# Designing a minibinder for an HD domain-containing protein

The target is an HD domain-containing protein from leotiomyceta.

Target sequence: MAITKLHFPDIFVKPSPSTWALTTLLHDLGTAEENLTATRMSFDIYGGIKALQVPKVFGGTSDQAEAVAEAIIRHEDMEVDGTITYIGQLIQLATTYDNTSVHPHVRNFESMVHLATREEVVKARPRLLWSEFFARTIRKEENIKPWCHSTHLVNFAEEIESNTLMKKWE

Starting minibinder: SSLFFFLFALYFARRRIIVKLSPSKNKIRAVFEYGDELVLATLTLDAETDDFELEEREIDPDDVDDIDD

The two are predicted to dock like this:
Amino acid sequence: MAITKLHFPDIFVKPSPSTWALTTLLHDLGTAEENLTATRMSFDIYGGIKALQVPKVFGGTSDQAEAVAEAIIRHEDMEVDGTITYIGQLIQLATTYDNTSVHPHVRNFESMVHLATREEVVKARPRLLWSEFFARTIRKEENIKPWCHSTHLVNFAEEIESNTLMKKWE
Amino acid sequence: SSLFFFLFALYFARRRIIVKLSPSKNKIRAVFEYGDELVLATLTLDAETDDFELEEREIDPDDVDDIDD
């Protein structure tokens, strides 16, 4: 799988560190309570629009700003035939692994990260009942925005809530 | 562990909600909710080297409006 090769191959090129840092820092902007209810737009799309403005303030390039925004907007877009950018694939796989641990296009997705690595991540960033919280956030958005992007994902809130791989660290 | 997941695991898997974002020259300050705490993340970017530094520390709610410079 092309996505699998991008995530775990020995030969994959390291992403731009600054672009990756910006993308990860800003990817959930749209889920902040203030932002979630301030717009009729889907949280990932609105979050990307807000993130697009950030590099302009501190002097980032428009190419970087656009790469960050595009990645955020598309990070829940797990379409069968479509593609997204490399940075977008990285953040999609990272957040999907953390939230649901299943991906429609990646066979054996759960096993792509070793147990020791999962333990290190949870030690550094305890989940603090994240699955329950984020499932509730998604249900809230879908209730107030029945057209939103996450309705494109089959049973997304339920998949987050029932993340059996991560359950023991909640 | 792959290089991808090291980048993900240590600094970039955010499970937090941003409550305030304060960009300035070469620097972005963001305040996140993390459990019952607020964390101030300061991301410093170097456009010439395409590198960054990330610093995080707990912040008092009363200080959130003071992070702008």
């Amino acid at each position: 799988m092309a996505i699998t090769k991008l995530h775990f191959p020995d030969i994959f090129v390291k992403p731009s560190p600054s672009t990756w840092a910006l993308t990860t820092l800003l990817h959930d902007l749209g889920t902040a309570e203030e932002n979630l209810t301030a717009t009729r737009m889907s949280f990932d799309i609105y979050g990307g629009i807000k993130a697009l403005q950030v590099p302009k303030v501190f002097g980032g390039t428009s190419d970087q700003a656009e790469a960050v925004a595009e990645a955020i907007i598309r990070h829940e877009d797990m379409e069968v035939d479509g593609t997204i950018t490399y940075i977008g694939q990285l953040i999609q796989l990272a957040t999907t692994y953390d939230n649901t641990s299943v991906h429609p296009h990646v066979r054996n997705f759960e096993s792509m990260v070793h147990l020791a690595t999962r333990e290190e991540v949870v030690k550094a960033r305890p989940r603090l009942l994240w699955s329950e919280f984020f499932a509730r956030t998604i249900r809230k958005e879908e209730n107030i925005k029945p057209w939103c992007h996450s309705t494109h994902l089959v049973n997304f809130a339920e998949e987050i809530e029932s993340n059996t791989l991560m359950k023991k660290w909640e | 562990s792959s290089l991808f997941f090291f980048l993900f695991a240590l600094y970039f898997a955010r499970r937090r909600i941003i409550v305030k974002l304060s960009p300035s020259k070469n620097k972005i300050r963001a305040v996140f909710e993390y459990g019952d705490e607020l964390v101030l993340a300061t991301l410093t970017l170097d456009a010439e080297t395409d590198d960054f530094e990330l610093e995080e520390r707990e912040i008092d709610p009363d200080d959130v409006d003071d992070i702008d410079d």

All structures here are computed, and each gain or loss in binding is a prediction, not a measurement.

## The binder's helix and sheet

Say we engineer S1F/L3A/F12W/F52V into the starting binder, our baseline. Gain, loss or no real change in predicted binding?

Prediction: Loss. In the binder's helix, Phe12 rests on the target's Thr24, whereas Trp12 hydrogen-bonds to the target's Asp98 and lies against Val121, Val122 and Met166. Val52, on strand 4, keeps the phenylalanine's contacts with target Pro17 and Ala21 and adds Ser18. Positions 1 and 3 make no lasting contact either way. The binder shifts and its Leu43 and Leu45 lose some packing, perhaps because the larger ring needs room.

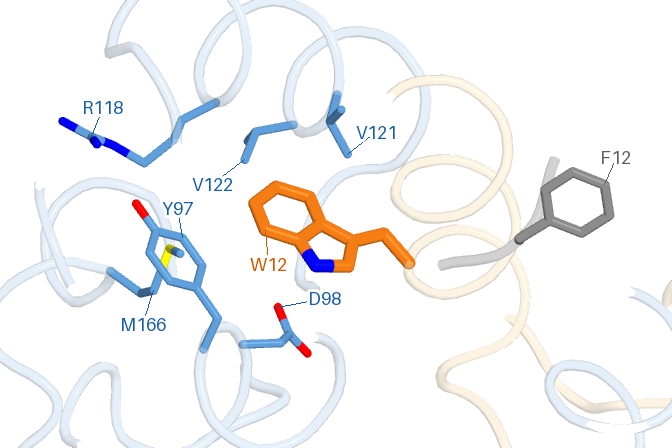
F12W near target Asp98, Val121 and Met166, with the old binder laid onto the new pose (old side chain gray, new one orange, target residues blue). Here and below, any dashes link polar atoms that lie close in one sampled model; the text follows the consensus of the predictions, so the two can differ.

Would F4L/F12S/P23L/N26I disrupt the modelled binding?

Prediction: Yes, severely. The mutant has no reliable docked structure. In the baseline, the binder's Phe4 and Asn26 contribute little contact, while Phe12 meets target Thr24 and the loop residue Pro23 meets target Val57. Losing an aromatic ring and a rigid proline could both matter.

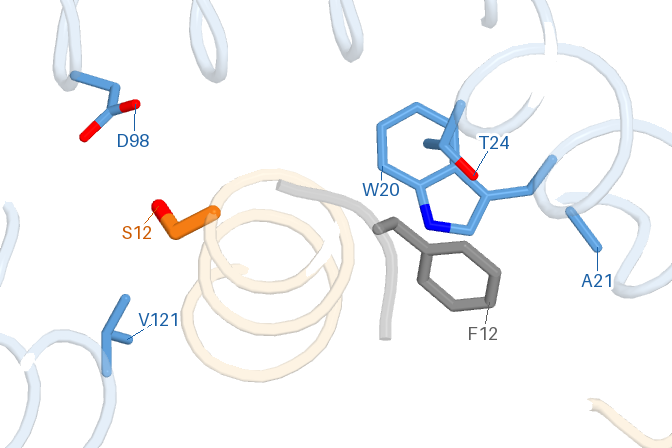
F12S laid onto the baseline's pose, near target Trp20, Ala21 and Thr24.

What's the predicted binding verdict on L7A/L21F/L45E/D50Q?

Prediction: Very unfavorable, and the model cannot place the binder with confidence. The binder's Leu45, on strand 3, normally lies against target Leu22 and Phe58, a greasy site that probably suits glutamate poorly. The mutant also replaces Asp50, which hydrogen-bonds to target Ser16 and Ser18, and enlarges Leu21 beside target Leu26. Binder Leu7 has no stable contact to lose.

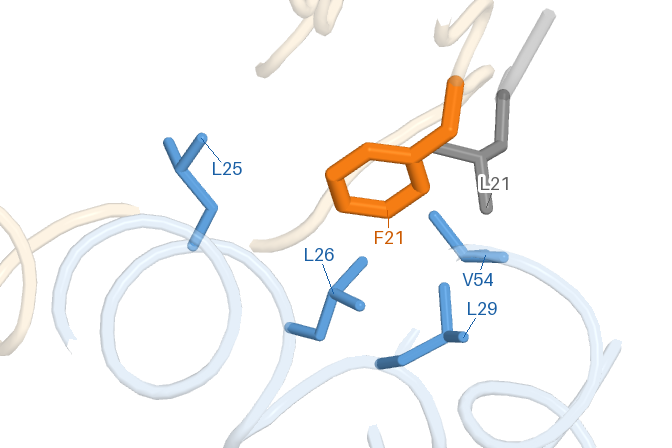
L21F beside target Leu25, Leu26, Leu29 and Val54.

If you try I17E/I18L/N26I/I28W, what would you anticipate for computed binding?

Prediction: A steep decline, with no trustworthy pose. On strand 2, the baseline's Ile28 nestles among target Leu22, Leu25, Val54 and Phe58, where tryptophan may not fit. Glu17 puts a charge where isoleucine meets target Ala32 and Phe133. The other replacements look milder: binder Ile18 touches target Leu29, and Asn26 only grazes Phe58.

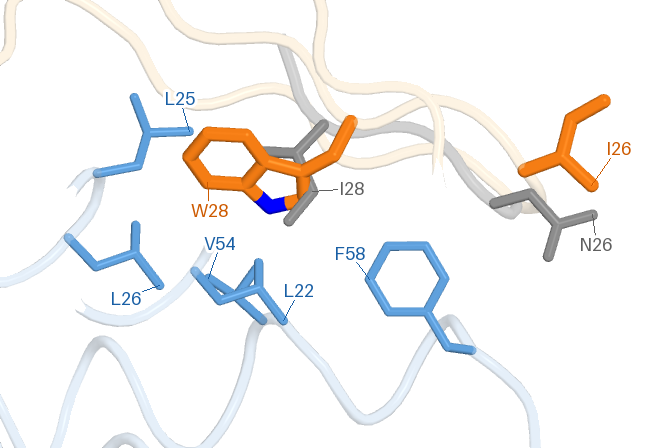
I28W and N26I with target Leu22, Leu25, Val54 and Phe58.

In the computational model, does I18F/N26H/L43P tighten or loosen the complex?

Prediction: It loosens the complex greatly. Binder Leu43 covers target Ala21, Leu22 and Leu25, but Pro43 meets Phe58 instead. Proline lacks a backbone NH and may distort strand 3. Phe18 only brushes the target's Leu29, which isoleucine sits against, and His26 remains as peripheral as asparagine.

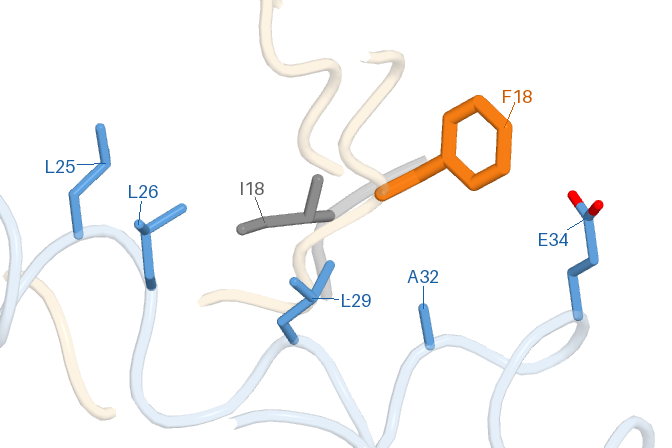
I18F near target Leu29, Ala32 and Glu34.

## Around the target's leucine patch

What verdict would you give Y11R/R16M/I28V for predicted binding?

Prediction: Favorable; binding goes up. In the loop after the binder's helix, Arg16 sits near the target's like-charged Arg125, whereas Met16 settles on target Leu29. Trading repulsion for hydrophobic contact plausibly helps. Val28 gives up target Leu22 but keeps Leu25, Val54 and Phe58. Arg11, replacing a tyrosine with no lasting contact, brings its own positive charge near Arg125, so charge relief is an incomplete explanation. This mutant becomes the baseline.

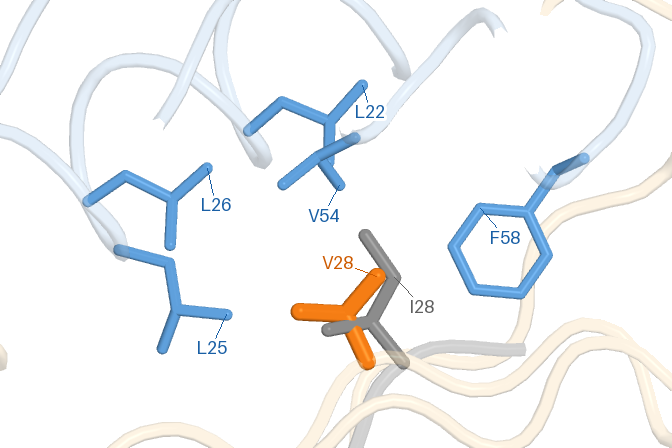
I28V among target Leu22, Leu25, Val54 and Phe58.

Say we add L3F/L7E/R29Y/L45I. Gain, loss or no real change in modelled binding?

Prediction: Gain. The binder's helix now lies along the target's Thr117 and Val121. Phe3 keeps leucine's contact with Thr117, and Glu7 keeps Val121 but drops Thr117. Ile45 holds target Leu22 while releasing Phe58, and position 29 stays out of steady contact. These contacts do not explain the gain, although isoleucine and tyrosine generally suit strands and might steady the sheet. All four replacements join the baseline.

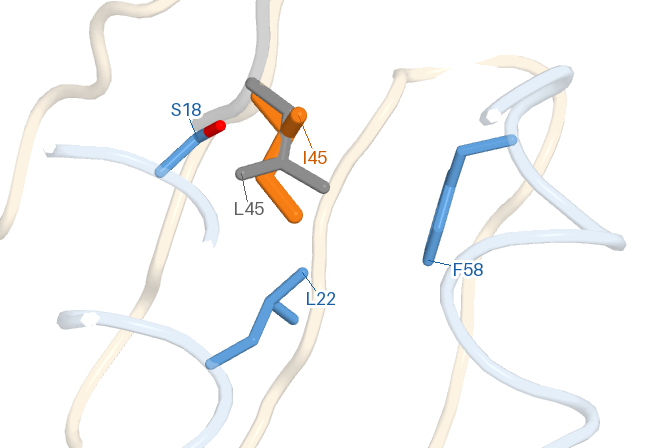
L45I with target Ser18, Leu22 and Phe58.

## The helix face and the target's Asp98

Would F6Y/R11K/F12R disrupt predicted binding?

Prediction: Yes, binding is weakened. Binder Phe12 covers target Thr24 and Leu25. Arg12 leaves them for a salt bridge with target Asp98 and a hydrogen bond to the Arg125 backbone, but comes near the positive Arg127. Tyr6 keeps target Ala94 and swaps Val113 for Tyr97 and Val121. Lys11 touches target Asp28 and, like arginine, stays close to Arg125. The new polar bonds may not repay the lost hydrophobic packing.

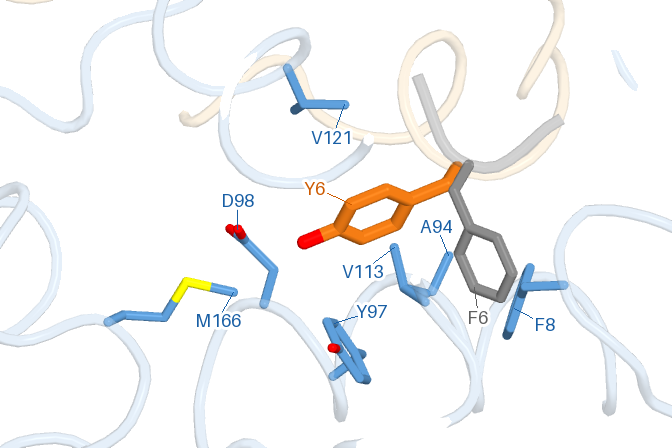
F6Y near target Ala94, Tyr97, Val113 and Val121.

What's the computed binding verdict on S2T/F6S/N26V/L43S?

Prediction: Unfavorable, with far weaker binding. Serines replace the binder's Phe6, which sits on target Ala94 and Val113, and Leu43, which sits on Ala21, Leu22 and Leu25. Both hardly reach the target, and the binder docks differently. Thr2 moves from target Pro9 to His7 and Thr117, and Val26 gains Val57 and Phe58, apparently too little to offset the missing hydrophobic bulk.

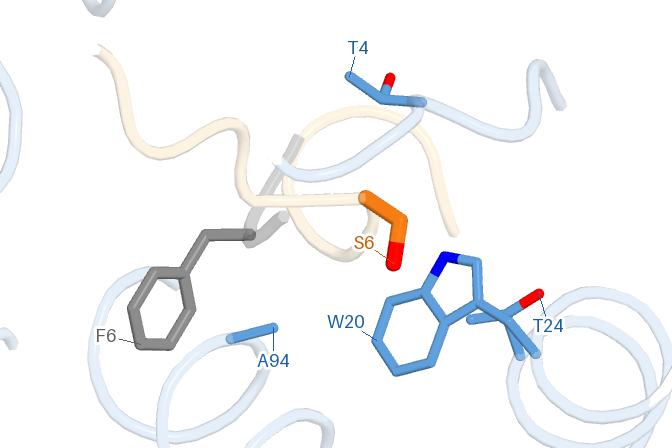
F6S near target Thr4, Trp20 and Ala94, with the old binder laid onto the new pose.

If you try L10H/F12I/R14E/A47Q, what would you expect of modelled binding?

Prediction: A sharp decline. The binder's loop residue Arg14 forms a salt bridge with target Asp98 and a hydrogen bond to the Arg125 backbone. Glu14 makes neither, making the charge reversal a likely contributor. His10 adds a hydrogen bond to Asp98 while keeping leucine's contacts, Ile12 retains target Thr24 and Leu25, and Gln47 finds a hydrogen bond to target Gln64. Meanwhile, the binder's Phe8 and Ala9 lose target Trp20.

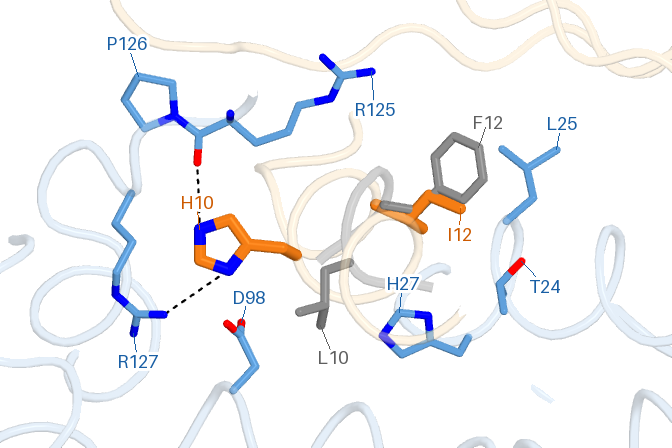
L10H and F12I with target Thr24, Leu25, His27 and Asp98.

## The binder's loops and strand 4

In the model, does F6S/L43M/D50E/E56Q tighten or loosen the complex?

Prediction: It loosens it considerably. Ser6 loses the phenylalanine's hold on target Ala94 and Val113, and neutral Gln56 cannot make glutamate's salt bridge with target Arg125. Met43 preserves leucine's contacts, and Glu50 still hydrogen-bonds to target Ser16 and Ser18, though by a changed pattern. The pose shifts and the helix sheds other contacts, so positions 6 and 56 are the likelier causes.

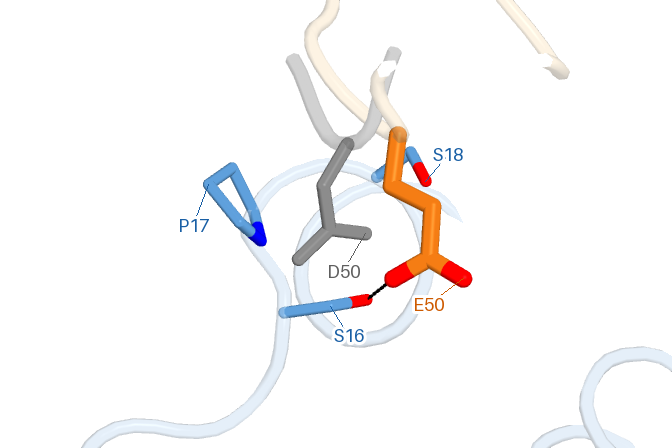
D50E beside target Ser16, Pro17 and Ser18.

What verdict would you give I18L/P23E/E56N for predicted binding?

Prediction: Unfavorable; binding goes down. Asn56 also forfeits the salt bridge with target Arg125. Glu23 loses proline's contact with target Val57, although the binder's Lys25 picks it up. Position 18, already marginal near target Glu34, drops out of steady contact. The lost charge pair and a less rigid loop may both contribute.

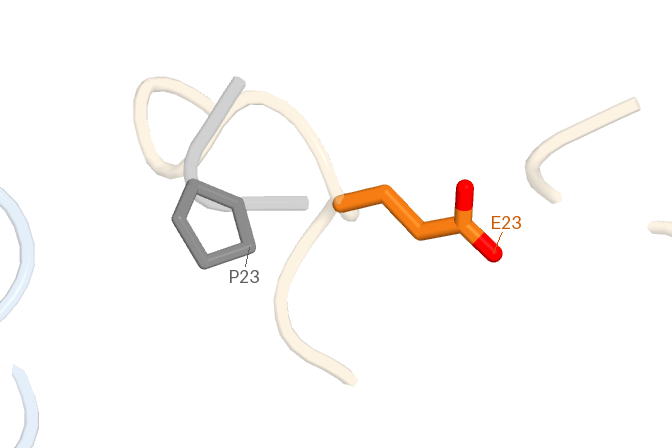
P23E, with the old binder laid onto the new pose and no target residue near enough to draw.

Say we introduce E7I/R14M/M16K/A47I. Gain, loss or no real change in computed binding?

Prediction: A large loss. Met14, like Glu14, gives up arginine's bonds to target Asp98 and the Arg125 backbone. Lys16 moves to target Leu25, leaving methionine's site on Leu29 and Ala32. Ile7 still meets target Val121, and Ile47 stays at the fringe near Phe58. Together with the earlier mutants, this suggests a positive charge belongs at binder position 14 and a nonpolar side chain at 16.

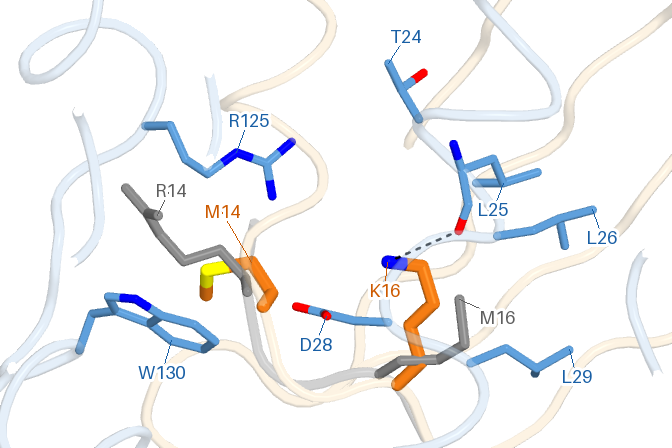
M16K and R14M near target Leu25, Leu29, Arg125 and Trp130.

## The target's Val121 and Pro17 surfaces

Would F3M/L10T/F52M disrupt modelled binding?

Prediction: Yes, badly. Binder Leu10 spans target Asp98 and Val121, but the shorter Thr10 reaches only Val121. Met3 keeps target Thr117 and adds Glu120, while Met52 keeps Pro17 and Ala21 and adds Ser18. Elsewhere, the binder's Phe6 loses target Ala94. Flexible methionines may pack less firmly than flat rings, but the contacts alone do not account for so large a drop.

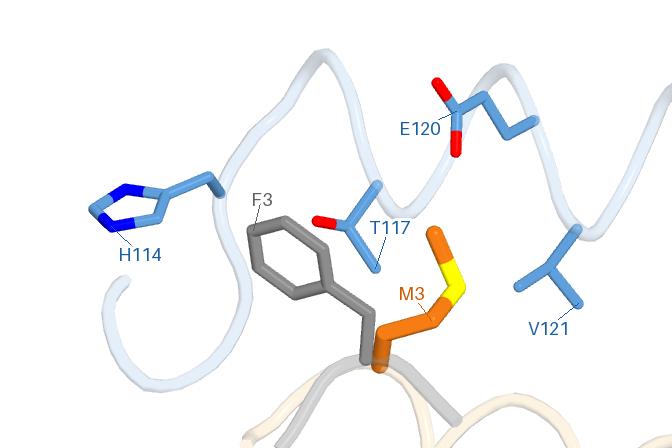
F3M with target His114, Thr117, Glu120 and Val121.

What's the predicted binding verdict on R11E/L43V/D50W/E56M?

Prediction: Much weaker binding, with no dependable docked structure. Tryptophan lacks the carboxylate that binder Asp50 offers target Ser16 and Ser18, and Met56 cannot form a salt bridge with target Arg125. Val43 offers less reach toward target Leu22 and Leu25. Glu11 could in principle attract Arg125, which Arg11 repels, but any such benefit is hidden.

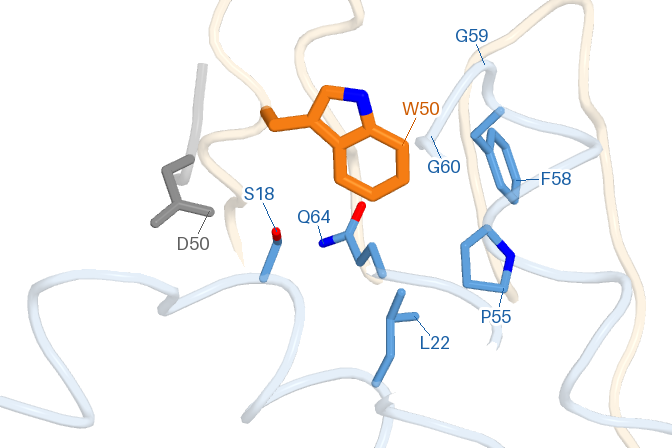
D50W near target Ser18, Leu22, Phe58 and Gln64.

If you try L10T/A41R/F52I, what would you anticipate for computed binding?

Prediction: A decline. Thr10 again spans less than leucine, this time keeping only target Asp98. Ile52 retains target Pro17 but trades Ala21 for Ser18. On strand 3, Arg41 replaces an alanine that skims target Leu25 and brings a positive charge near target Arg125. Both reduced packing and repulsion could contribute.

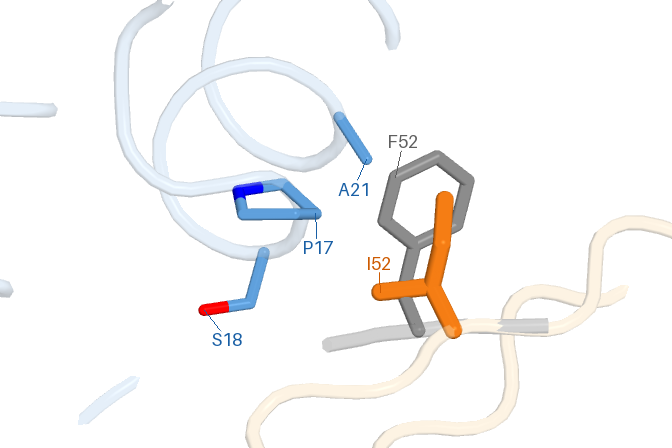
F52I with target Pro17, Ser18 and Ala21.

## What this target wants

The best design carries Y11R/R16M/I28V and L3F/L7E/R29Y/L45I. It is predicted to bind better than the start, with a confidently modelled interface.

Final sequence: SSFFFFEFALRFARRMIIVKLSPSKNKVYAVFEYGDELVLATLTIDAETDDFELEEREIDPDDVDDIDD

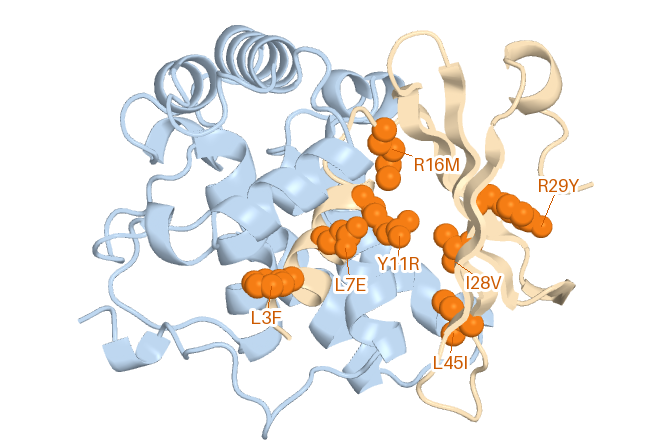
The final complex, with the target pale blue, the binder pale orange and side chains that differ from the start as orange spheres.

Every mutant combines replacements, so each positional preference is an inference.

The predictions favor a broad hydrophobic face. On the binder's helix, that means Phe6 against target Ala94 and Val113, Leu10 against Val121, and Phe12 against Thr24 and Leu25. On the sheet, mid-sized aliphatic residues (Val28, Leu43 and Ile45) suit the target's Leu22, Leu25 and Phe58 patch, and Phe52 suits its Pro17 and Ala21. In the loops, Met16 covers target Leu29 and Pro23 meets Val57.

They also favor keeping the binder's polar anchors: Arg14 for target Asp98, Asp50 for Ser16 and Ser18, and Glu56 for Arg125.

The models argue against shrinking the helix's large hydrophobic side chains, putting charge or proline on the sheet's contact face, crowding position 28 with tryptophan, or giving up the existing salt bridges.